# Side-chain replacements in a nanobody against a Devosia protein

An arginine projects from a loop of the target, a UbiC transcription regulator-associated domain-containing protein from Devosia, and forms hydrogen bonds with both side-chain and backbone atoms of the nanobody's CDR3. Nearby, CDR1 and CDR2 meet a target helix, while framework residues lie along the continuation of the loop. All structures and effects on binding described here come from computation, and should be read as plausible estimates, not measurements.

Target sequence: MPSFKIIDLRSGIIEPEVHTEARSPEMAAEQALGLKLVRAGNPRNLVCRVYWQEATNTNMVRLYSKSEHPR

Starting nanobody: QVQLVETGGGLVQAGGSLRLSCAASGNIFNIFVMGWYRQAPGKQRELVAAIYNADITDYADSVQGRFTISRDNAKNAVYLQMNSLTPEDTAVYFCNARQNDPGNPARVYPYWGQGTQVTVSS

Folding the sequences together gives this model.
């Protein structure tokens, strides 16, 4: 399984580096943070960035909380 | 409101060991990370160790291999086993926990303990 680094963007403290193996960036973040996350959303719902390596490339996605109850 | 209570600090000789404990109580919904930060006099607070869901851990480079973090989810507790202590480990150690807001998952609530002194003499 690929290894992912998750950076939680919601707190103002020194963040730990979170590394975990998963099938996808969404699953990696869910394992660590306990939230179902998606790749698209409003900036106010941004939760984390997830990084992983493929060959020589560093990939990154932003993950957002689901907006089931908008506010 | 969540309260964090730390125990296990004290005075120890270099090369010795201590075990810190921290238990959370109060309005607990979804604590997804617990950990330890430390602050020595005149220095900034720094991460020591953290443990996430699925036992995902992170350690500061300076403590890797000497300190072990663990948790007991049933007790909402976190433990730090500190071995091979040196005077450079002298600091106030703070427990930290964070939980997701159940009504707004883009929000997180951080909580801090009062701190426990660890002093390592040469």
């Amino acid at each position: 399984m690929p290894s992912f680094k998750i950076i939680d963007l919601r707190s103002g403290i020194i963040e730990p580096e979170v590394h975990t193996e998963a099938r996808s960036p969404e699953m990696a973040a869910e394992q660590a943070l306990g939230l179902k996350l998606v790749r698209a959303g409003n900036p106010r719902n941004l939760v984390c960035r997830v990084y992983w390596q493929e060959a020589t490339n560093t990939n990154m996605v932003r993950l957002y909380s689901k907006s089931e109850h908008p506010r | 409101q969540v309260q964090l209570v730390e125990t296990g600090g004290g005075l120890v000789q270099a090369g010795g060991s201590l075990r810190l404990s921290c238990a959370a109580s109060g309005n607990i919904f979804n604590i997804f990370v617990m950990g330890w930060y430390r602050q020595a006099p005149g220095k900034q607070r720094e991460l020591v160790a953290a443990i996430y869901n699925a036992d995902i851990t992170d350690y500061a480079d300076s403590v890797q291999g000497r300190f072990t973090i663990s948790r007991d989810n049933a007790k909402n507790a976190v433990y730090l086993q500190m071995n091979s202590l040196t005077p450079e480990d002298t600091a106030v150690y703070f427990c930290n926990a964070r939980q997701n807001d159940p009504g707004n998952p883009a929000r997180v609530y951080p909580y801090w303990g009062q701190g426990t002194q660890v002093t390592v003499s040469s």

Residues are numbered sequentially along each chain, not by an antibody scheme. Each round modifies the template, meaning the best design so far.

## The helix face and the adjoining loop

Round 1 makes the replacement I56P in CDR2, where isoleucine rests against target T20, Q31 and A32. I56P is expected to weaken the complex greatly. The variant cannot be placed reliably, perhaps because proline both removes packing surface and constrains the backbone.

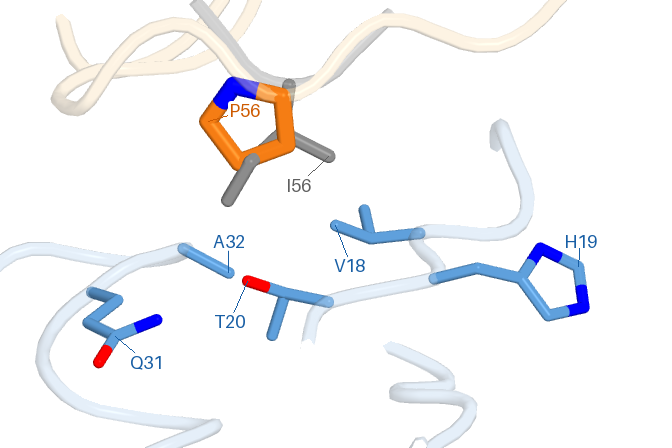
I56P near target T20, Q31 and A32, with the old side chain gray, the new one orange and target residues blue. Throughout, dashed lines are the polar contacts of just the one model drawn; the text goes by what most predictions agree on, which may be fewer bonds.

Round 2 tests R98Y in CDR3, where arginine lies against target I13 and forms a salt bridge with target E15. In predicted binding, the template has a large advantage. No dependable arrangement emerges, and a rigid ring may fit poorly where a flexible chain lay.

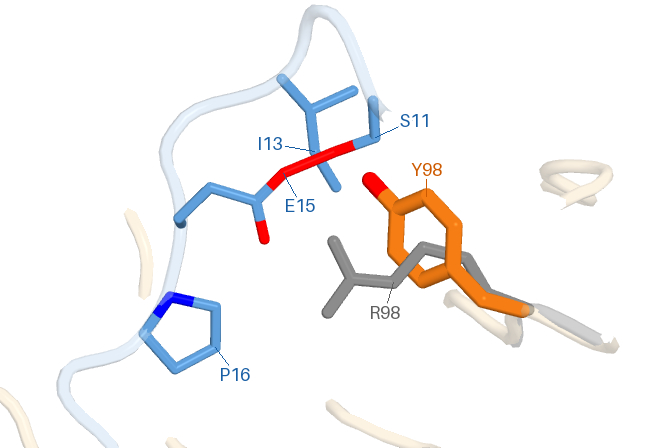
R98Y laid onto the template's pose, beside target I13 and E15.

Round 3 introduces Y52I at a CDR2 tyrosine that spans target P16, V18, A32 and L33. The computed result is much weaker binding. The new contacts are uncertain, but isoleucine probably cannot cover this nonpolar patch as the ring does.

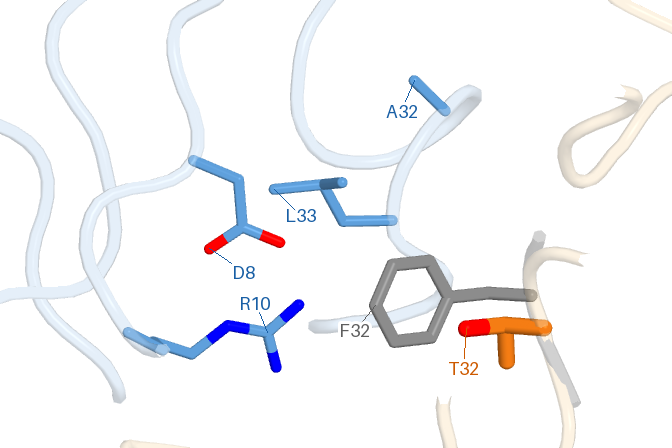
F32T beside target D8, R10, A32 and L33.



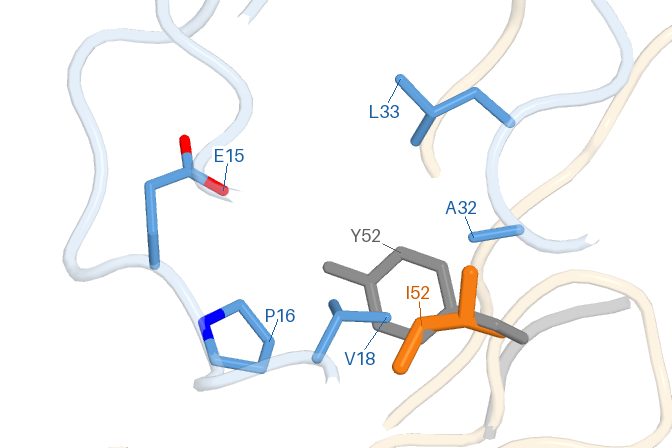
Y52I laid onto the template's pose, beside target P16, V18, A32 and L33.

A correction to the order: Y52I is round 4, and round 3 is F32T, at the CDR1 phenylalanine that touches target L33. Applied to the template, F32T is predicted to disfavor binding. Its placement is unclear, and threonine may be too short to reach the leucine.

## Contacts across the binding loops

Round 5 tries V108M in CDR3, where valine sits against target R10 and S11. For this variant, modelled binding stays about the same, and valine is retained. Methionine keeps those partners, suggesting room for a longer chain, although binder Y37 loses its hydrogen bond to target I14 and packing around target P16 thins.

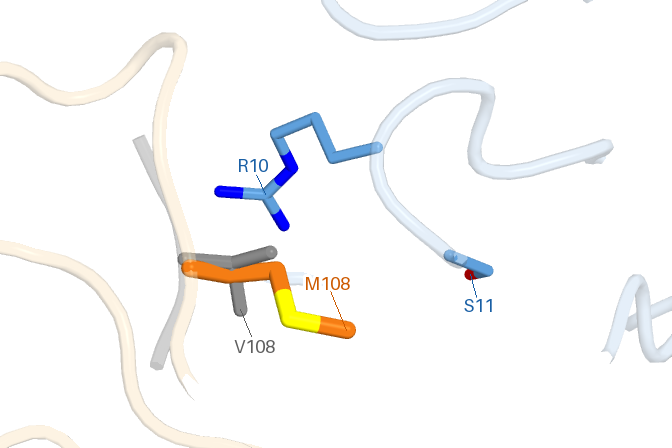
V108M beside target R10 and S11.

Round 6 applies I56S to the isoleucine covering target T20, Q31 and A32. I56S is expected to weaken the complex. Serine forms a hydrogen bond with the backbone of target H19, which apparently does not repay the lost packing.

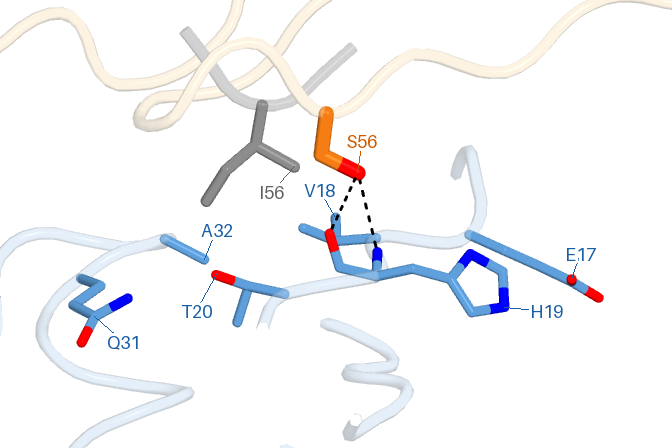
I56S with target H19, T20, Q31 and A32.

Round 7 makes N100L in CDR3. The asparagine hydrogen-bonds to target R10 and the backbone of target L33, and leans on target L35. The predicted comparison strongly favors the template. No reliable complex is found, plausibly because leucine, though similar in size, has no amide to make those bonds.

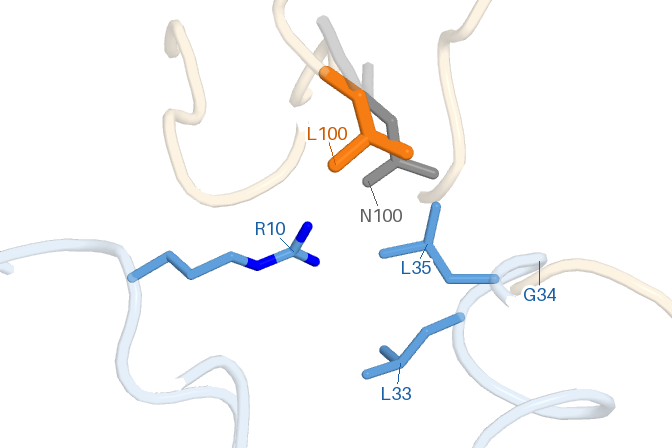
N100L among target R10, L33, G34 and L35.

Round 8 tests P105I at a CDR3 proline that contacts target L35 and S65 while its backbone bonds to target R10. The replacement produces weaker computed binding. The bound geometry is unresolved, but proline may hold the loop in a shape that suits these contacts.

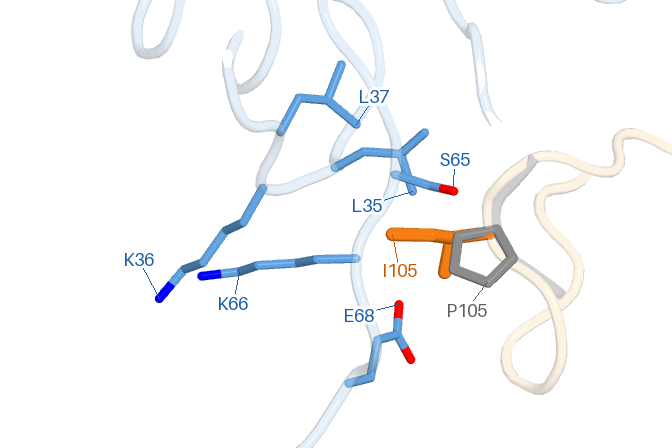
P105I near target L35 and S65.

Round 9 introduces F32W at the ring touching target L33. Applied to the template, it is predicted to disfavor binding strongly. The variant has no trustworthy placement, and the larger indole may crowd the helix.

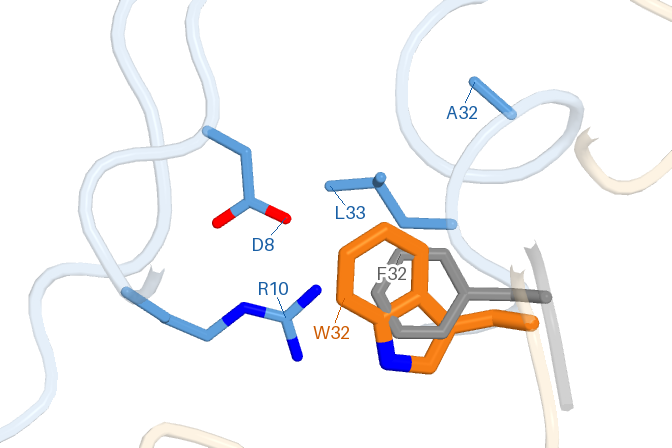
F32W beside target R10, A32 and L33.

Round 10 tries N96F at the base of CDR3, where asparagine only grazes target I13. Binding is expected to persist essentially unchanged, so the template stays. Phenylalanine brushes target P16 and binder N53 gains contact with target A32, possibly offsetting packing lost at target S11 and I13.

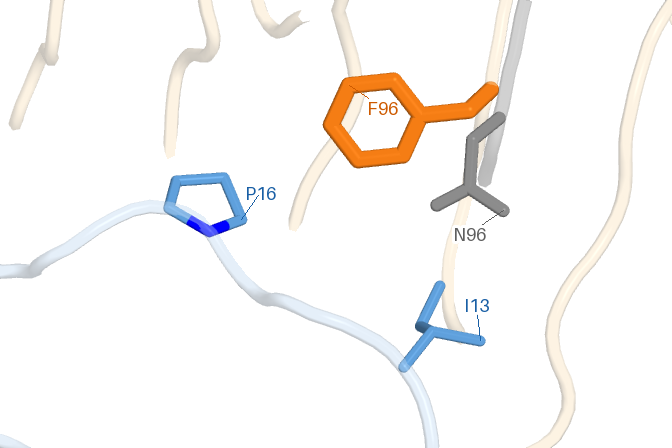
N96F with target I13 and P16.

Round 11 makes F32P, again replacing the phenylalanine against target L33. F32P is expected to weaken the complex. Its contacts cannot be assigned, but as with threonine, a small side chain probably leaves the ring's space unfilled.

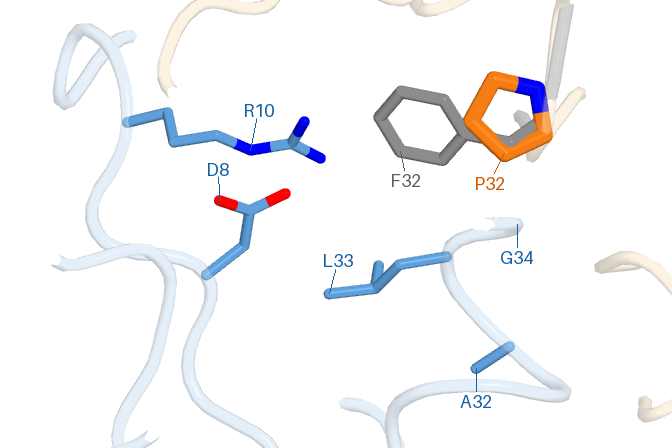
F32P near target A32, L33 and G34.

## Around the acidic stretch

Round 12 tests D58K in CDR2, where aspartate lies against target P16 and E17 and bonds to the latter's backbone. In predicted binding, the advantage goes to the variant, which becomes the template. Lysine keeps the backbone bond and adds a salt bridge with target E15, so a positive charge plausibly relieves repulsion from the glutamates. Binder Y37 and L47 now meet target E15, and binder N30 bonds to the backbone of target G34, while some contacts with target I14 and P16 disappear.

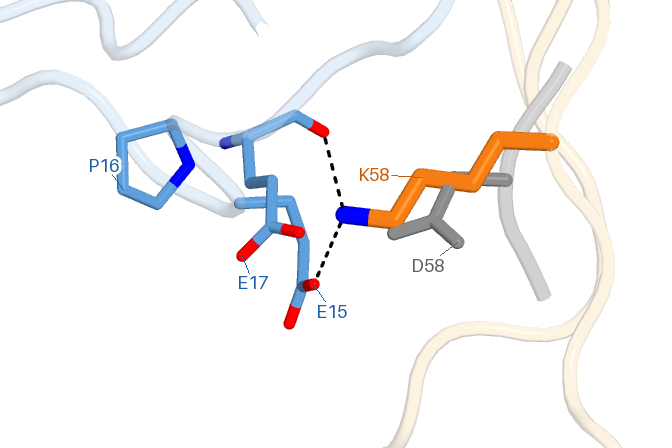
D58K beside target E15, P16 and E17.

Round 13 introduces P110D at a CDR3 proline with no consistent target contact. The computed result is tighter binding, and the replacement is carried forward. Aspartate only skims target G12, while binder K58 exchanges its salt bridge with target E15 for a bond to that residue's backbone. These contacts do not clearly explain the gain.

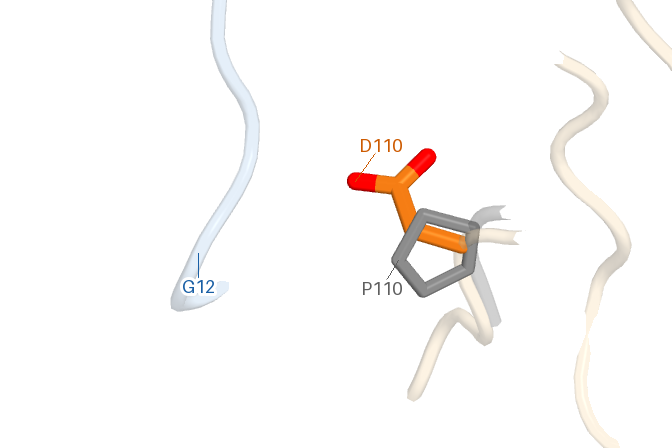
P110D near target G12.

Round 14 applies K58A to the lysine now bonded to the backbone of target E15 and E17. On this template, it is predicted to disfavor binding. Alanine scarcely reaches target P16 and E17, and binder Y37 and L47 lose contact with target E15. Lysine therefore seems to contribute more than the mere absence of a negative charge.

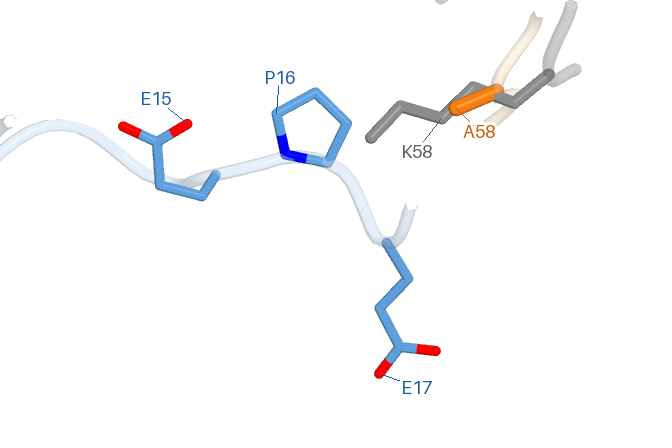
K58A beside target E15, P16 and E17.

Round 15 tries R98G, where arginine now rests on target I13 and bonds to the backbone of target I14. For this variant, modelled binding is about the same, and arginine stays. Glycine makes no lasting contact, but binder F32 reaches target I13 and binder K58 regains its salt bridge, as several hydrogen bonds elsewhere lapse. The earlier penalty for tyrosine thus may reflect its bulk more than the loss of arginine, although the templates differ.

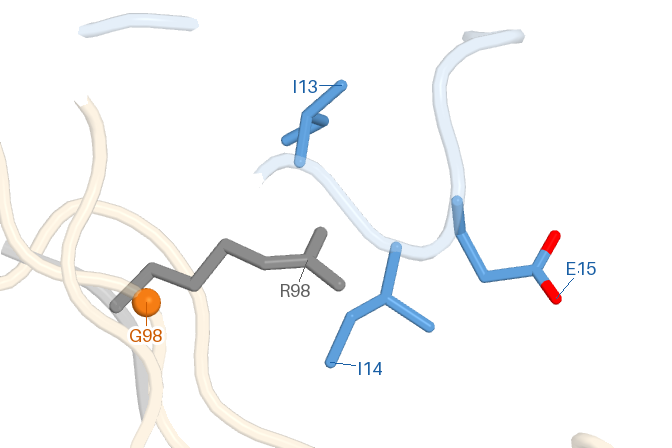
R98G with target I13, I14 and E15.

## The helix face and the tip of CDR3

Round 16 makes Y52K at the tyrosine now covering target V18 and A32. Y52K is expected to weaken the complex severely. No credible placement results, and together with Y52I this suggests that the patch needs a broad aromatic surface.

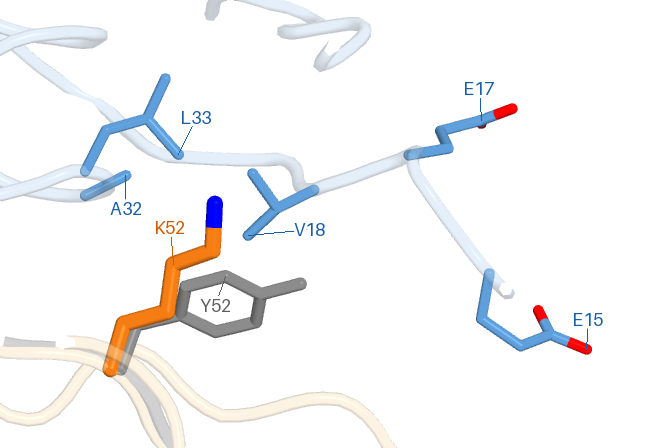
Y52K laid onto the template's pose, near target V18 and A32.

Round 17 tests A106Q in CDR3, where alanine lightly touches target R10 and R44. The predicted comparison favors the variant, and it becomes the template. Glutamine lies against target N45 and hydrogen-bonds to target S65 and the backbone of target N45 and L46. Its amide probably reaches polar groups that alanine cannot satisfy. Binder N53 and A54 also gain contacts with target Q31.

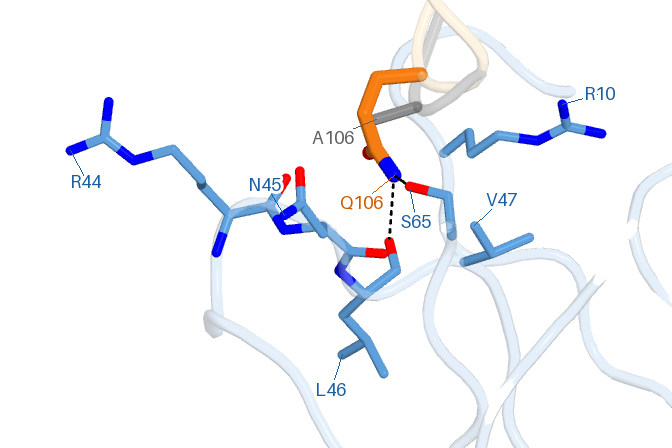
A106Q among target R44, N45, L46 and S65.

Round 18 introduces F32Y at the phenylalanine against target L33. It produces essentially unaltered computed binding and is not adopted. Tyrosine keeps that contact and adds a hydrogen bond to target R10, while binder V108 and W112 lose packing on target R10 and I14, respectively. The ring's size appears to matter more than the hydroxyl.

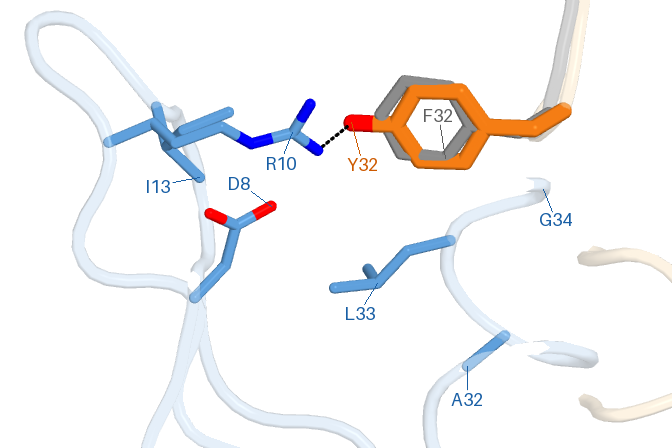
F32Y beside target R10 and L33.

Round 19 makes N53P in CDR2, where asparagine bonds to the backbone of target Q31. Applied to the template, it is predicted to disfavor binding strongly. Proline has no stable contact and the nanobody shifts, with binder Y52 and I56 leaving target A32 and binder Y37 leaving target E15. Proline may distort the loop that positions its neighbors.

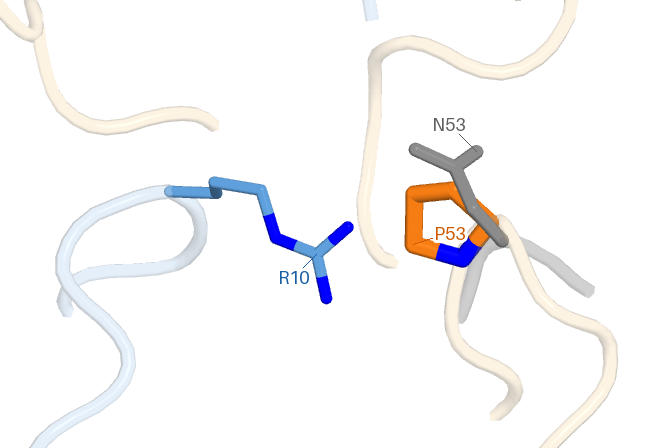
N53P with target R10, the template laid onto the variant's pose.

## The interface as a whole

The best design carries D58K+P110D+A106Q. It is predicted to bind far better than the starting nanobody, and its interface is modelled with confidence.

Final nanobody: QVQLVETGGGLVQAGGSLRLSCAASGNIFNIFVMGWYRQAPGKQRELVAAIYNADITKYADSVQGRFTISRDNAKNAVYLQMNSLTPEDTAVYFCNARQNDPGNPQRVYDYWGQGTQVTVSS

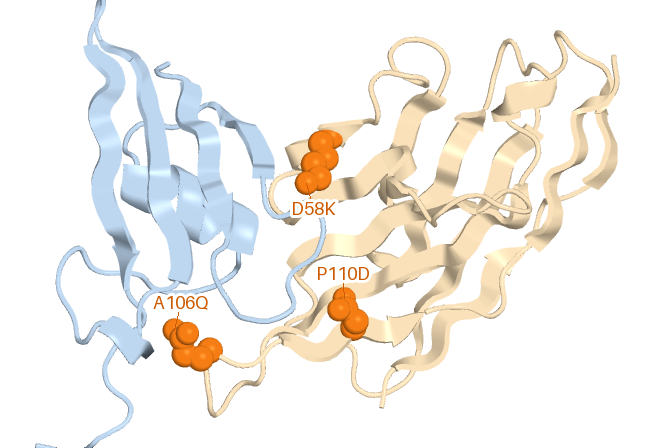
The final complex, with the target pale blue, the binder pale orange and side chains that differ from the start as orange spheres.

The predictions favor a binder that covers the target's helix and adjoining strand with well-fitted hydrophobic groups: tyrosine at 52, isoleucine at 56, and phenylalanine or tyrosine at 32. Around these, they favor lysine at 58 facing target E15 and E17, asparagine at 100 and proline at 105 engaging target R10, and glutamine at 106 reaching the target backbone. Aspartate at binder position 110 is also preferred, for unclear reasons.

Binder positions 96, 98 and 108 tolerate phenylalanine, glycine and methionine, respectively, without predicted gain. The predictions argue against proline at 32, 53 or 56, excess bulk such as tryptophan at 32 or tyrosine at 98, small polar groups in place of hydrophobic packing, and loss of the ring at 52 or the amide at 100.